# Side-chain changes in a minibinder against YdeS

The target was the HTH-type transcriptional regulator YdeS from Conyzicola.

Target sequence: MARPRNTESDALILAAAAEALLQDGYDGLVVDEIARSVGVAKTTVYRRWPTKNHLVVSVVAGWQGVVDVPNTGDEADDIANDLTTIAGGMCHVLDPAPIRRLVAELAAARMRDDDLGSAVDRLWSDRRAATAAVLERGIAGGALRRDLDPEVVTDELAGAVYYRVLITGGSLDDAYARALVRTVLAGAR

Starting binder: DEEDEEEEEEERLINLIAQFIFIIIALLRLPKKMRKLRKAMKRGGNPEDIKREIREIEDDFRLLVKKIAFFAANLARFLRRLRRRRRR

Backbone model:
């Protein structure tokens, strides 16, 4: 059982790190400064997060929230609804301008830091797994064609969202998520 | 298994508390930014710096609103999971 003091300390560290990421960026986040601002020894931080990259990934994971696999049923409309829930969640998380700037910064930083790249890939893997599960359910139930490649469909959904985040700056709202899923699924029947 | 579920639940709690703390920090920082902007406008500072600061405040406010909504949804989900676990 985790003691209440340890849980509070971890939460304070994560919140301070989140603030530093949004205000100072990835390169500006300094673990020693985080520890000082919270009032803990830096060894306390490193015991839980052995590297800066572990801390950063933990913060980002918390912002994405729990990746629950939606399941409203096996019919074509249910599969579309569940994918729209996933795409809508991604849109809402990524839409704010400070988050878009952080995503662009992390994309650049991972090019220079293999450990960061691996950790970020693991975060994406969880989101991709949820999408794949819904698609596999659709294939098994006959709502989607059996020769469908879930990885490609997942790339279409995520790719369109990240194209708006990184390139065009377009809106990421519920209407876009619904239209995107509808368009992608028109090719998946 | 049961150990994995308890560890996952602890991580959810830590992140939920962290989200709440982040909201409090942002709520305290935003008025400070507003006061700083008002002083710069009154003194006739660089127009492009003032414009950039306005955009940053707007972006911070929009993010804060989304974080509050996100926190509320995650809190509700967390409480529902606790109720389901007790019924088991």
């Amino acid at each position: 059982m985790a003691r209440p003091r340890n849980t509070e300390s971890d939460a304070l560290i994560l919140a301070a790190a989140a603030e530093a990421l949004l205000q100072d960026g990835y390169d500006g986040l300094v673990v020693d400064e985080i520890a000082r601002s919270v009032g803990v020894a830096k060894t306390t931080v490193y015991r839980r997060w052995p590297t800066k990259n572990h801390l950063v990934v933990s913060v980002v994971a918390g912002w994405q929230g729990v990746v629950d696999v939606p399941n409203t049923g096996d019919e074509a409309d249910d599969i579309a609804n569940d994918l729209t829930t996933i795409a809508g969640g991604m849109c809402h998380v990524l839409d704010p301008a400070p988050i878009r700037r952080l995503v662009a910064e992390l994309a650049a930083a991972r090019m220079r830091d293999d450990d960061l790249g691996s950790a970020v890939d693991r975060l994406w893997s969880d989101r991709r797994a949820a999408t794949a599960a819904v698609l596999e359910r659709g294939i098994a139930g006959g709502a989607l064609r059996r020769d469908l490649d879930p990885e490609v469909v997942t790339d279409e959904l995520a790719g369109a969202v990240y194209y708006r985040v990184l390139i065009t700056g377009g809106s990421l709202d519920d209407a876009y998520a619904r239209a995107l899923v509808r368009t992608v699924l028109a090719g998946a029947r | 298994d049961e150990e994995d579920e308890e560890e996952e639940e602890e991580e959810r709690l830590i992140n939920l508390i962290a989200q709440f703390i982040f909201i409090i920090i942002a709520l305290l920082r935003l008025p400070k930014k507003m006061r700083k902007l008002r002083k710069a406008m009154k003194r006739g500072g660089n127009p492009e710096d003032i414009k950039r600061e306005i955009r940053e405040i707007e972006d911070d406010f929009r993010l804060l609103v989304k974080k509050i909504a996100f926190f509320a949804a995650n809190l509700a989900r967390f409480l529902r999971r606790l109720r389901r676990r007790r019924r088991r």

All structures and binding effects here were computed, not measured.

## Ile14 to His, Ile21 to Val

Binder Ile14 lay against target Thr7, Asp10 and Ala11, and Ile21 against target Ala11, Leu12 and Ala15. This mutant ranked far worse, with no reliable placement. A polar ring and a shorter side chain may have fitted this largely nonpolar helix face poorly.

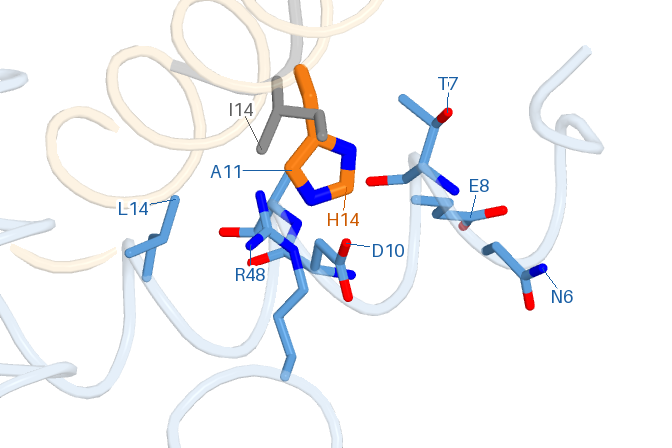
Ile14 to His, overlaid on the earlier pose near target Thr7, Asp10 and Ala11 (old side chain gray, new orange, target blue). The close-ups each come from a single predicted structure, whose polar contacts are dashed; the text counts only contacts that most of the models share.

## Asn15 to Ser, Phe22 to Val

Binder Asn15 touched target Gly62, while Phe22 covered target Ala18, Glu19 and Leu22. The predicted effect was negative. Ser15 only grazed the target and Val22 settled on target Ala15, so both were probably too short.

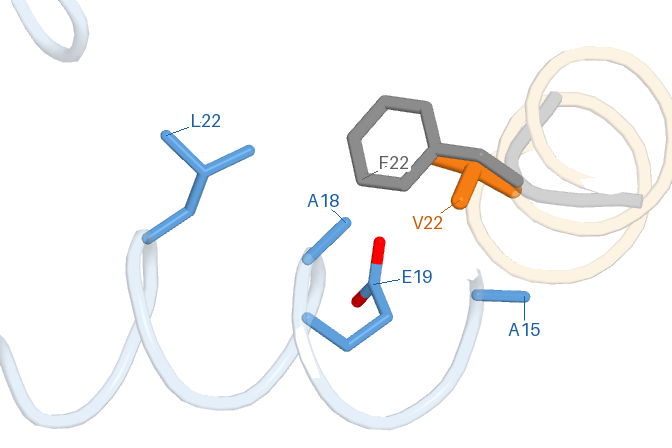
Phe22 to Val, with target Ala15, Ala18, Glu19 and Leu22.

## Ile17 to Met, Leu63 to Thr

Binder Ile17 met target Ala11, and Leu63 nestled against target Pro96, Pro98 and Ile99. By the model, the mutant was far less likely to bind, and its pose was uncertain. Small, polar threonine seems ill suited to that hydrophobic patch, though methionine may have contributed.

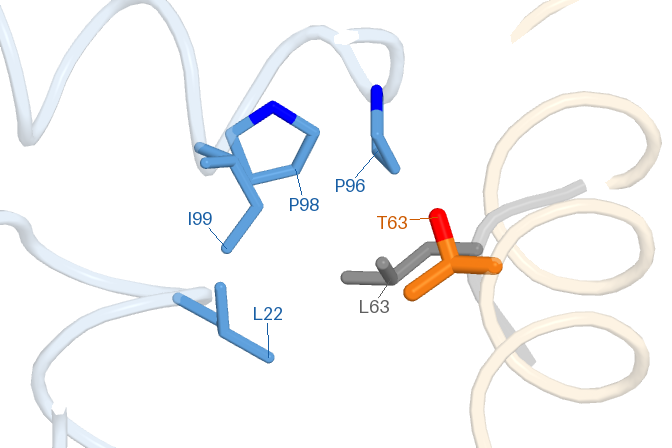
Leu63 to Thr, with target Leu22, Pro96, Pro98 and Ile99.

## Glu11 to Tyr, Arg29 to Glu

Binder Glu11 formed a salt bridge with target Arg48, and Arg29 with target Glu19. The ranking was far worse, and no dependable pose emerged. Both charge pairs were removed, and Glu29 would presumably repel target Glu19.

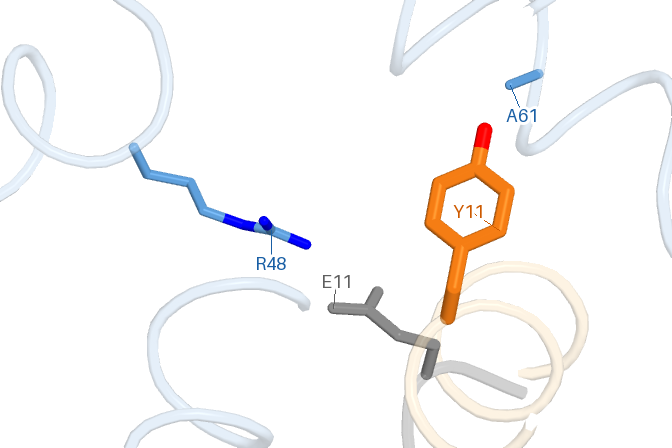
Glu11 to Tyr, with target Arg48 and Ala61.

## Arg12 to Leu, Ile21 to Phe

Binder Arg12 rested on target Val66, and Ile21 on target Ala11, Leu12 and Ala15. This pair ranked worse. Leu12 kept its contact, but Phe21 lost target Ala15, and the binder's second helix loosened around target Pro96 to Ile99. The bulky ring may have shifted the binder.

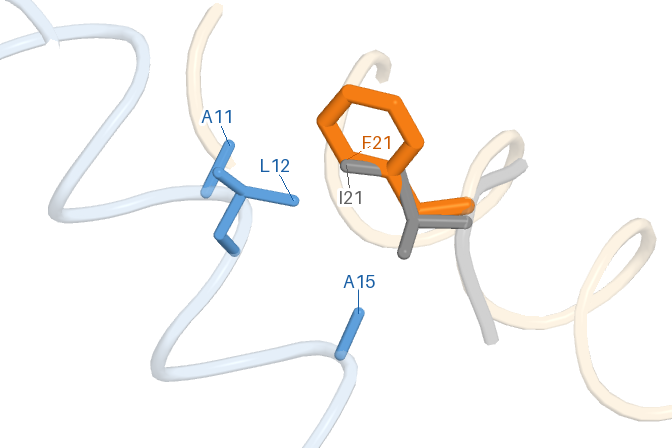
Ile21 to Phe, with target Ala11, Leu12 and Ala15.

## Asn15 to Gln, Asn74 to Gln

Binder Asn15 sat against target Gly62, while Asn74 had no lasting contact. The predicted effect was positive, and this mutant replaced the starting design as the current lead. Gln15 hydrogen-bonded to the backbone of target Ser58, and Gln74 to that of target Val66. An extra methylene probably brought each amide within reach, though their contributions were not separated.

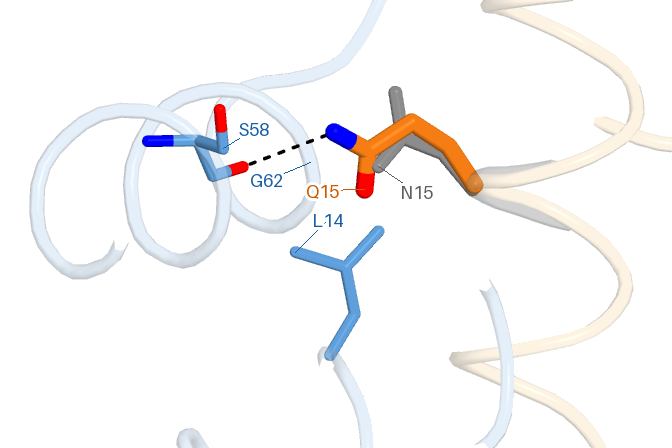
Asn15 to Gln, with target Leu14, Ser58 and Gly62.

## Leu13 to Met, Ile17 to Leu

Binder Leu13 touched target Thr7, and Ile17 touched target Ala11. The ranking was about the same, so the current lead stayed. Met13 only brushed Thr7, while Leu17 kept Ala11 and added target Glu8. These hydrophobic swaps seemed tolerated, or offset each other.

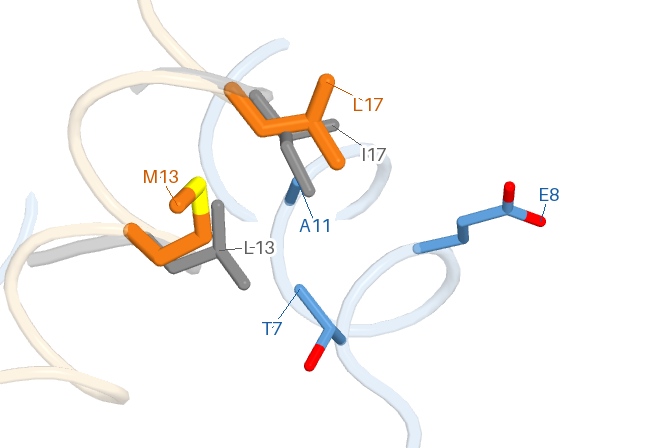
Ile17 to Leu and Leu13 to Met, with target Thr7, Glu8 and Ala11.

## Phe22 to Gly, Lys67 to Leu

Binder Phe22 covered target Ala18 and Leu22, and Lys67 lay along target Trp63. The model rated this mutant less likely to bind. Gly22 scarcely reached the target, Leu67 made no stable contact, and binder Leu63 slipped off target Pro98 and Ile99. Lost packing and glycine's low helix propensity were plausible causes.

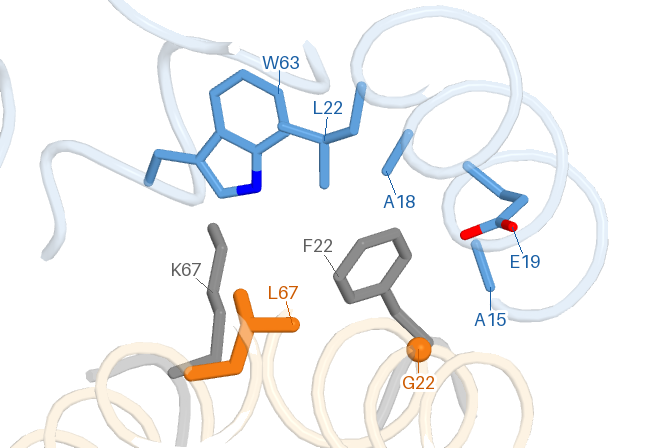
Phe22 to Gly and Lys67 to Leu, with target Ala18, Leu22 and Trp63.

## Glu10 to Asp, Asp59 to Tyr

Binder Glu10 formed a salt bridge with target Arg5; Asp59 formed one with target Arg101 and touched Pro98. The predicted effect was strongly negative. Both bridges vanished, and Tyr59 leaned on target Pro96 while binder Leu63 lost its hydrophobic patch. The ring may have crowded the leucine out.

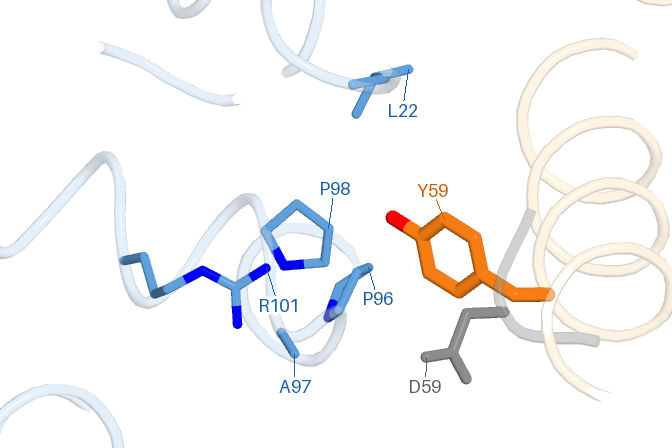
Asp59 to Tyr, with target Pro96, Pro98 and Arg101.

## Arg12 to Glu, Lys66 to Arg

Binder Arg12 skimmed target Val66, while Lys66 engaged target Asp95, Pro96 and the His92 backbone. The predicted effect was neutral, leaving the current lead in place. Glu12 made no lasting contact, and Arg66 retained lysine's partners. Either long, positive side chain apparently suited that site.

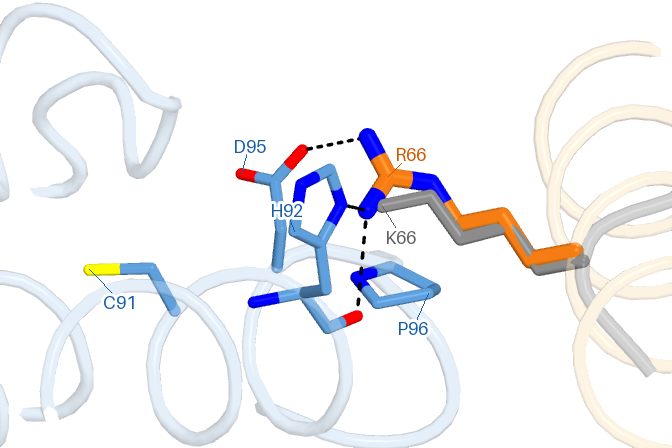
Lys66 to Arg, with target His92, Asp95 and Pro96.

## Glu11 to Thr, Gln19 to Val

Binder Glu11 paired with target Arg48, and Gln19 hydrogen-bonded to the backbone of target Gly62. This mutant ranked worse. Both replacements made only glancing contact, and losing the salt bridge and hydrogen bond was the likely cost.

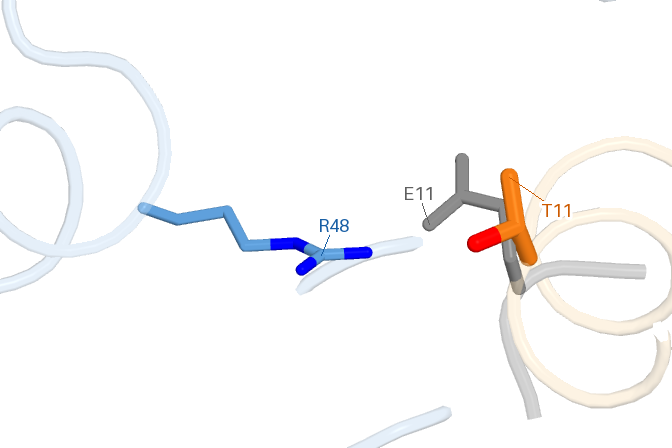
Glu11 to Thr, with target Arg48.

## Glu11 to Leu, Ile25 to Met

Binder Glu11 held its bridge to target Arg48, while Ile25 lightly touched target Glu19. Binding was less likely, by the model. Met25 packed against Glu19, but Leu11 had no steady partner, again suggesting that position 11 needed its negative charge.

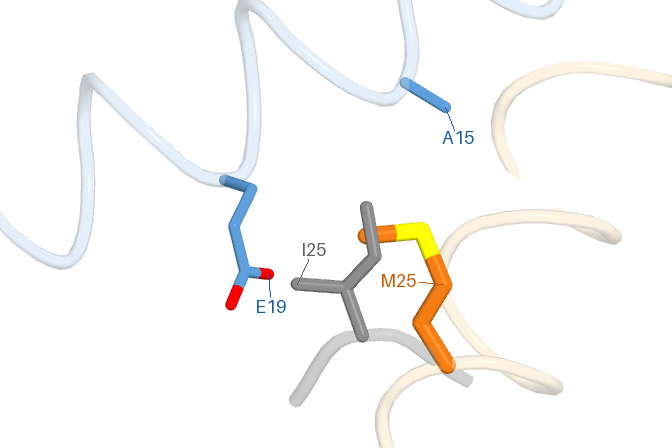
Ile25 to Met, with target Ala15 and Glu19.

## Phe22 to Lys, Leu63 to Ala

Binder Phe22 sat on target Ala18 and Leu22, and Leu63 on target Pro96, Pro98 and Ile99. The mutant ranked far worse and could not be placed with confidence. A charge on one nonpolar patch and a gap at the other probably undermined both helices' contacts.

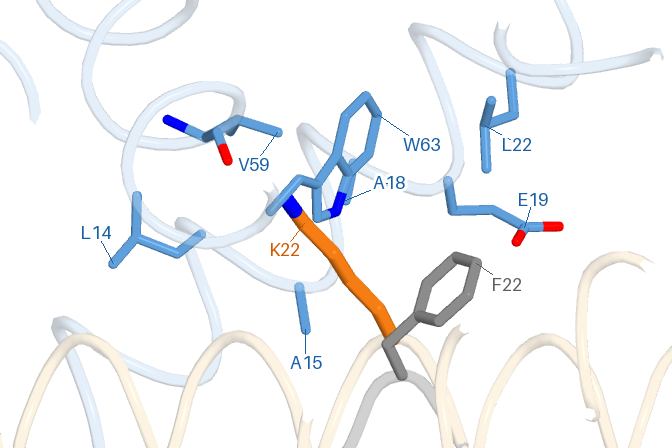
Phe22 to Lys, overlaid on the earlier pose near target Ala18, Glu19 and Leu22.

## Phe22 to Met, Arg29 to Gln

Binder Phe22 contacted target Ala18 and Leu22, and Arg29 paired with target Glu19. A large negative effect was predicted. Met22 traded target Leu22 for Ala15, Gln29 found no partner, and binder Leu63 lost target Pro98 and Ile99. Flexible methionine may have substituted poorly for a ring, but the missing salt bridge could also explain the drop.

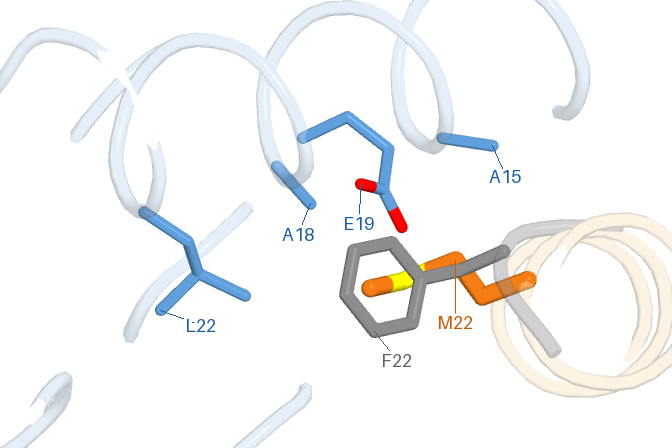
Phe22 to Met, with target Ala15, Ala18, Glu19 and Leu22.

## Glu10 to Arg, Phe22 to Tyr

Binder Glu10 paired with target Arg5, and Phe22 lay over target Ala18 and Leu22. The model judged this mutant more likely to bind, and it became the current lead. Tyr22 kept those contacts and added target Glu19, while binder Ile25 and Arg29 gained packing nearby. Arg10 packed on target Arg5 despite their like charges. Tyrosine was the more plausible source of the gain, but was not tested alone.

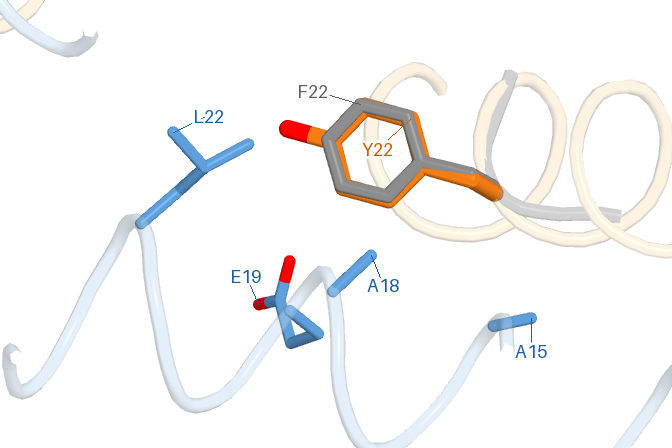
Phe22 to Tyr, with target Ala15, Ala18, Glu19 and Leu22.

## Arg62 to Lys, Leu63 to Ile

Binder Arg62 had no persistent contact, while Leu63 touched target Leu22, Pro96, Pro98 and Ile99. The pair ranked worse. Lys62 also stayed clear, Ile63 lost target Ile99, and binder Asp59 lost its bridge to target Arg101. Isoleucine's earlier branching probably fitted the patch less well.

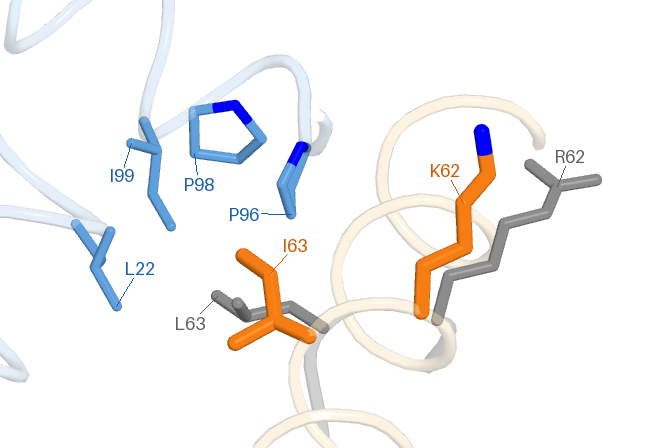
Leu63 to Ile and Arg62 to Lys, with target Leu22, Pro96, Pro98 and Ile99.

## The final design and what YdeS wants

The best design carried Glu10 to Arg, Asn15 to Gln, Phe22 to Tyr and Asn74 to Gln. It ranked far better than the start, with a confidently predicted interface, although Gln74's hydrogen bond did not persist.

Final binder: DEEDEEEEERERLIQLIAQFIYIIIALLRLPKKMRKLRKAMKRGGNPEDIKREIREIEDDFRLLVKKIAFFAAQLARFLRRLRRRRRR

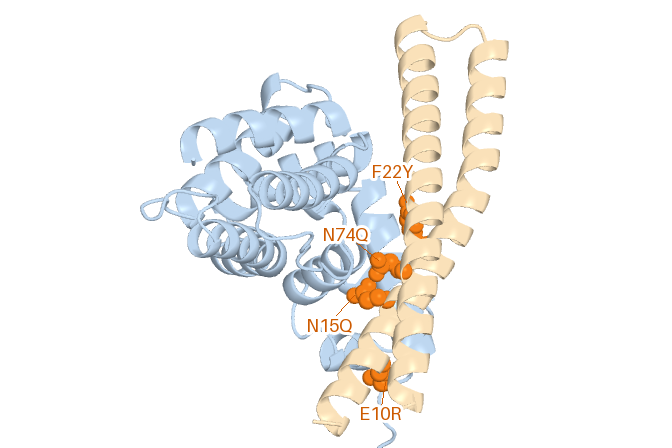
The final complex, with the target pale blue, the binder pale orange and changed side chains as orange spheres.

The predictions favored a hydrophobic core on the binder: isoleucines at 14 and 21 against the target's first helix, an aromatic at 22 over target Ala18 and Leu22, and leucine at 63 against target Pro96, Pro98 and Ile99. Phe70, never varied, covered target Trp63 to Gly65.

Around that core, they favored binder Glu11 facing target Arg48, Arg29 facing target Glu19, Asp59 facing target Arg101, and lysine or arginine at 66 near target Asp95. Glutamines at binder positions 15 and 19 supplied hydrogen bonds to the target backbone.

Because changes came in pairs, these preferences are inferences. The predictions argued against shrinking the core side chains, dropping the ring at 22, adding rings at 21 or 59, or removing the charges at 11, 29 and 59.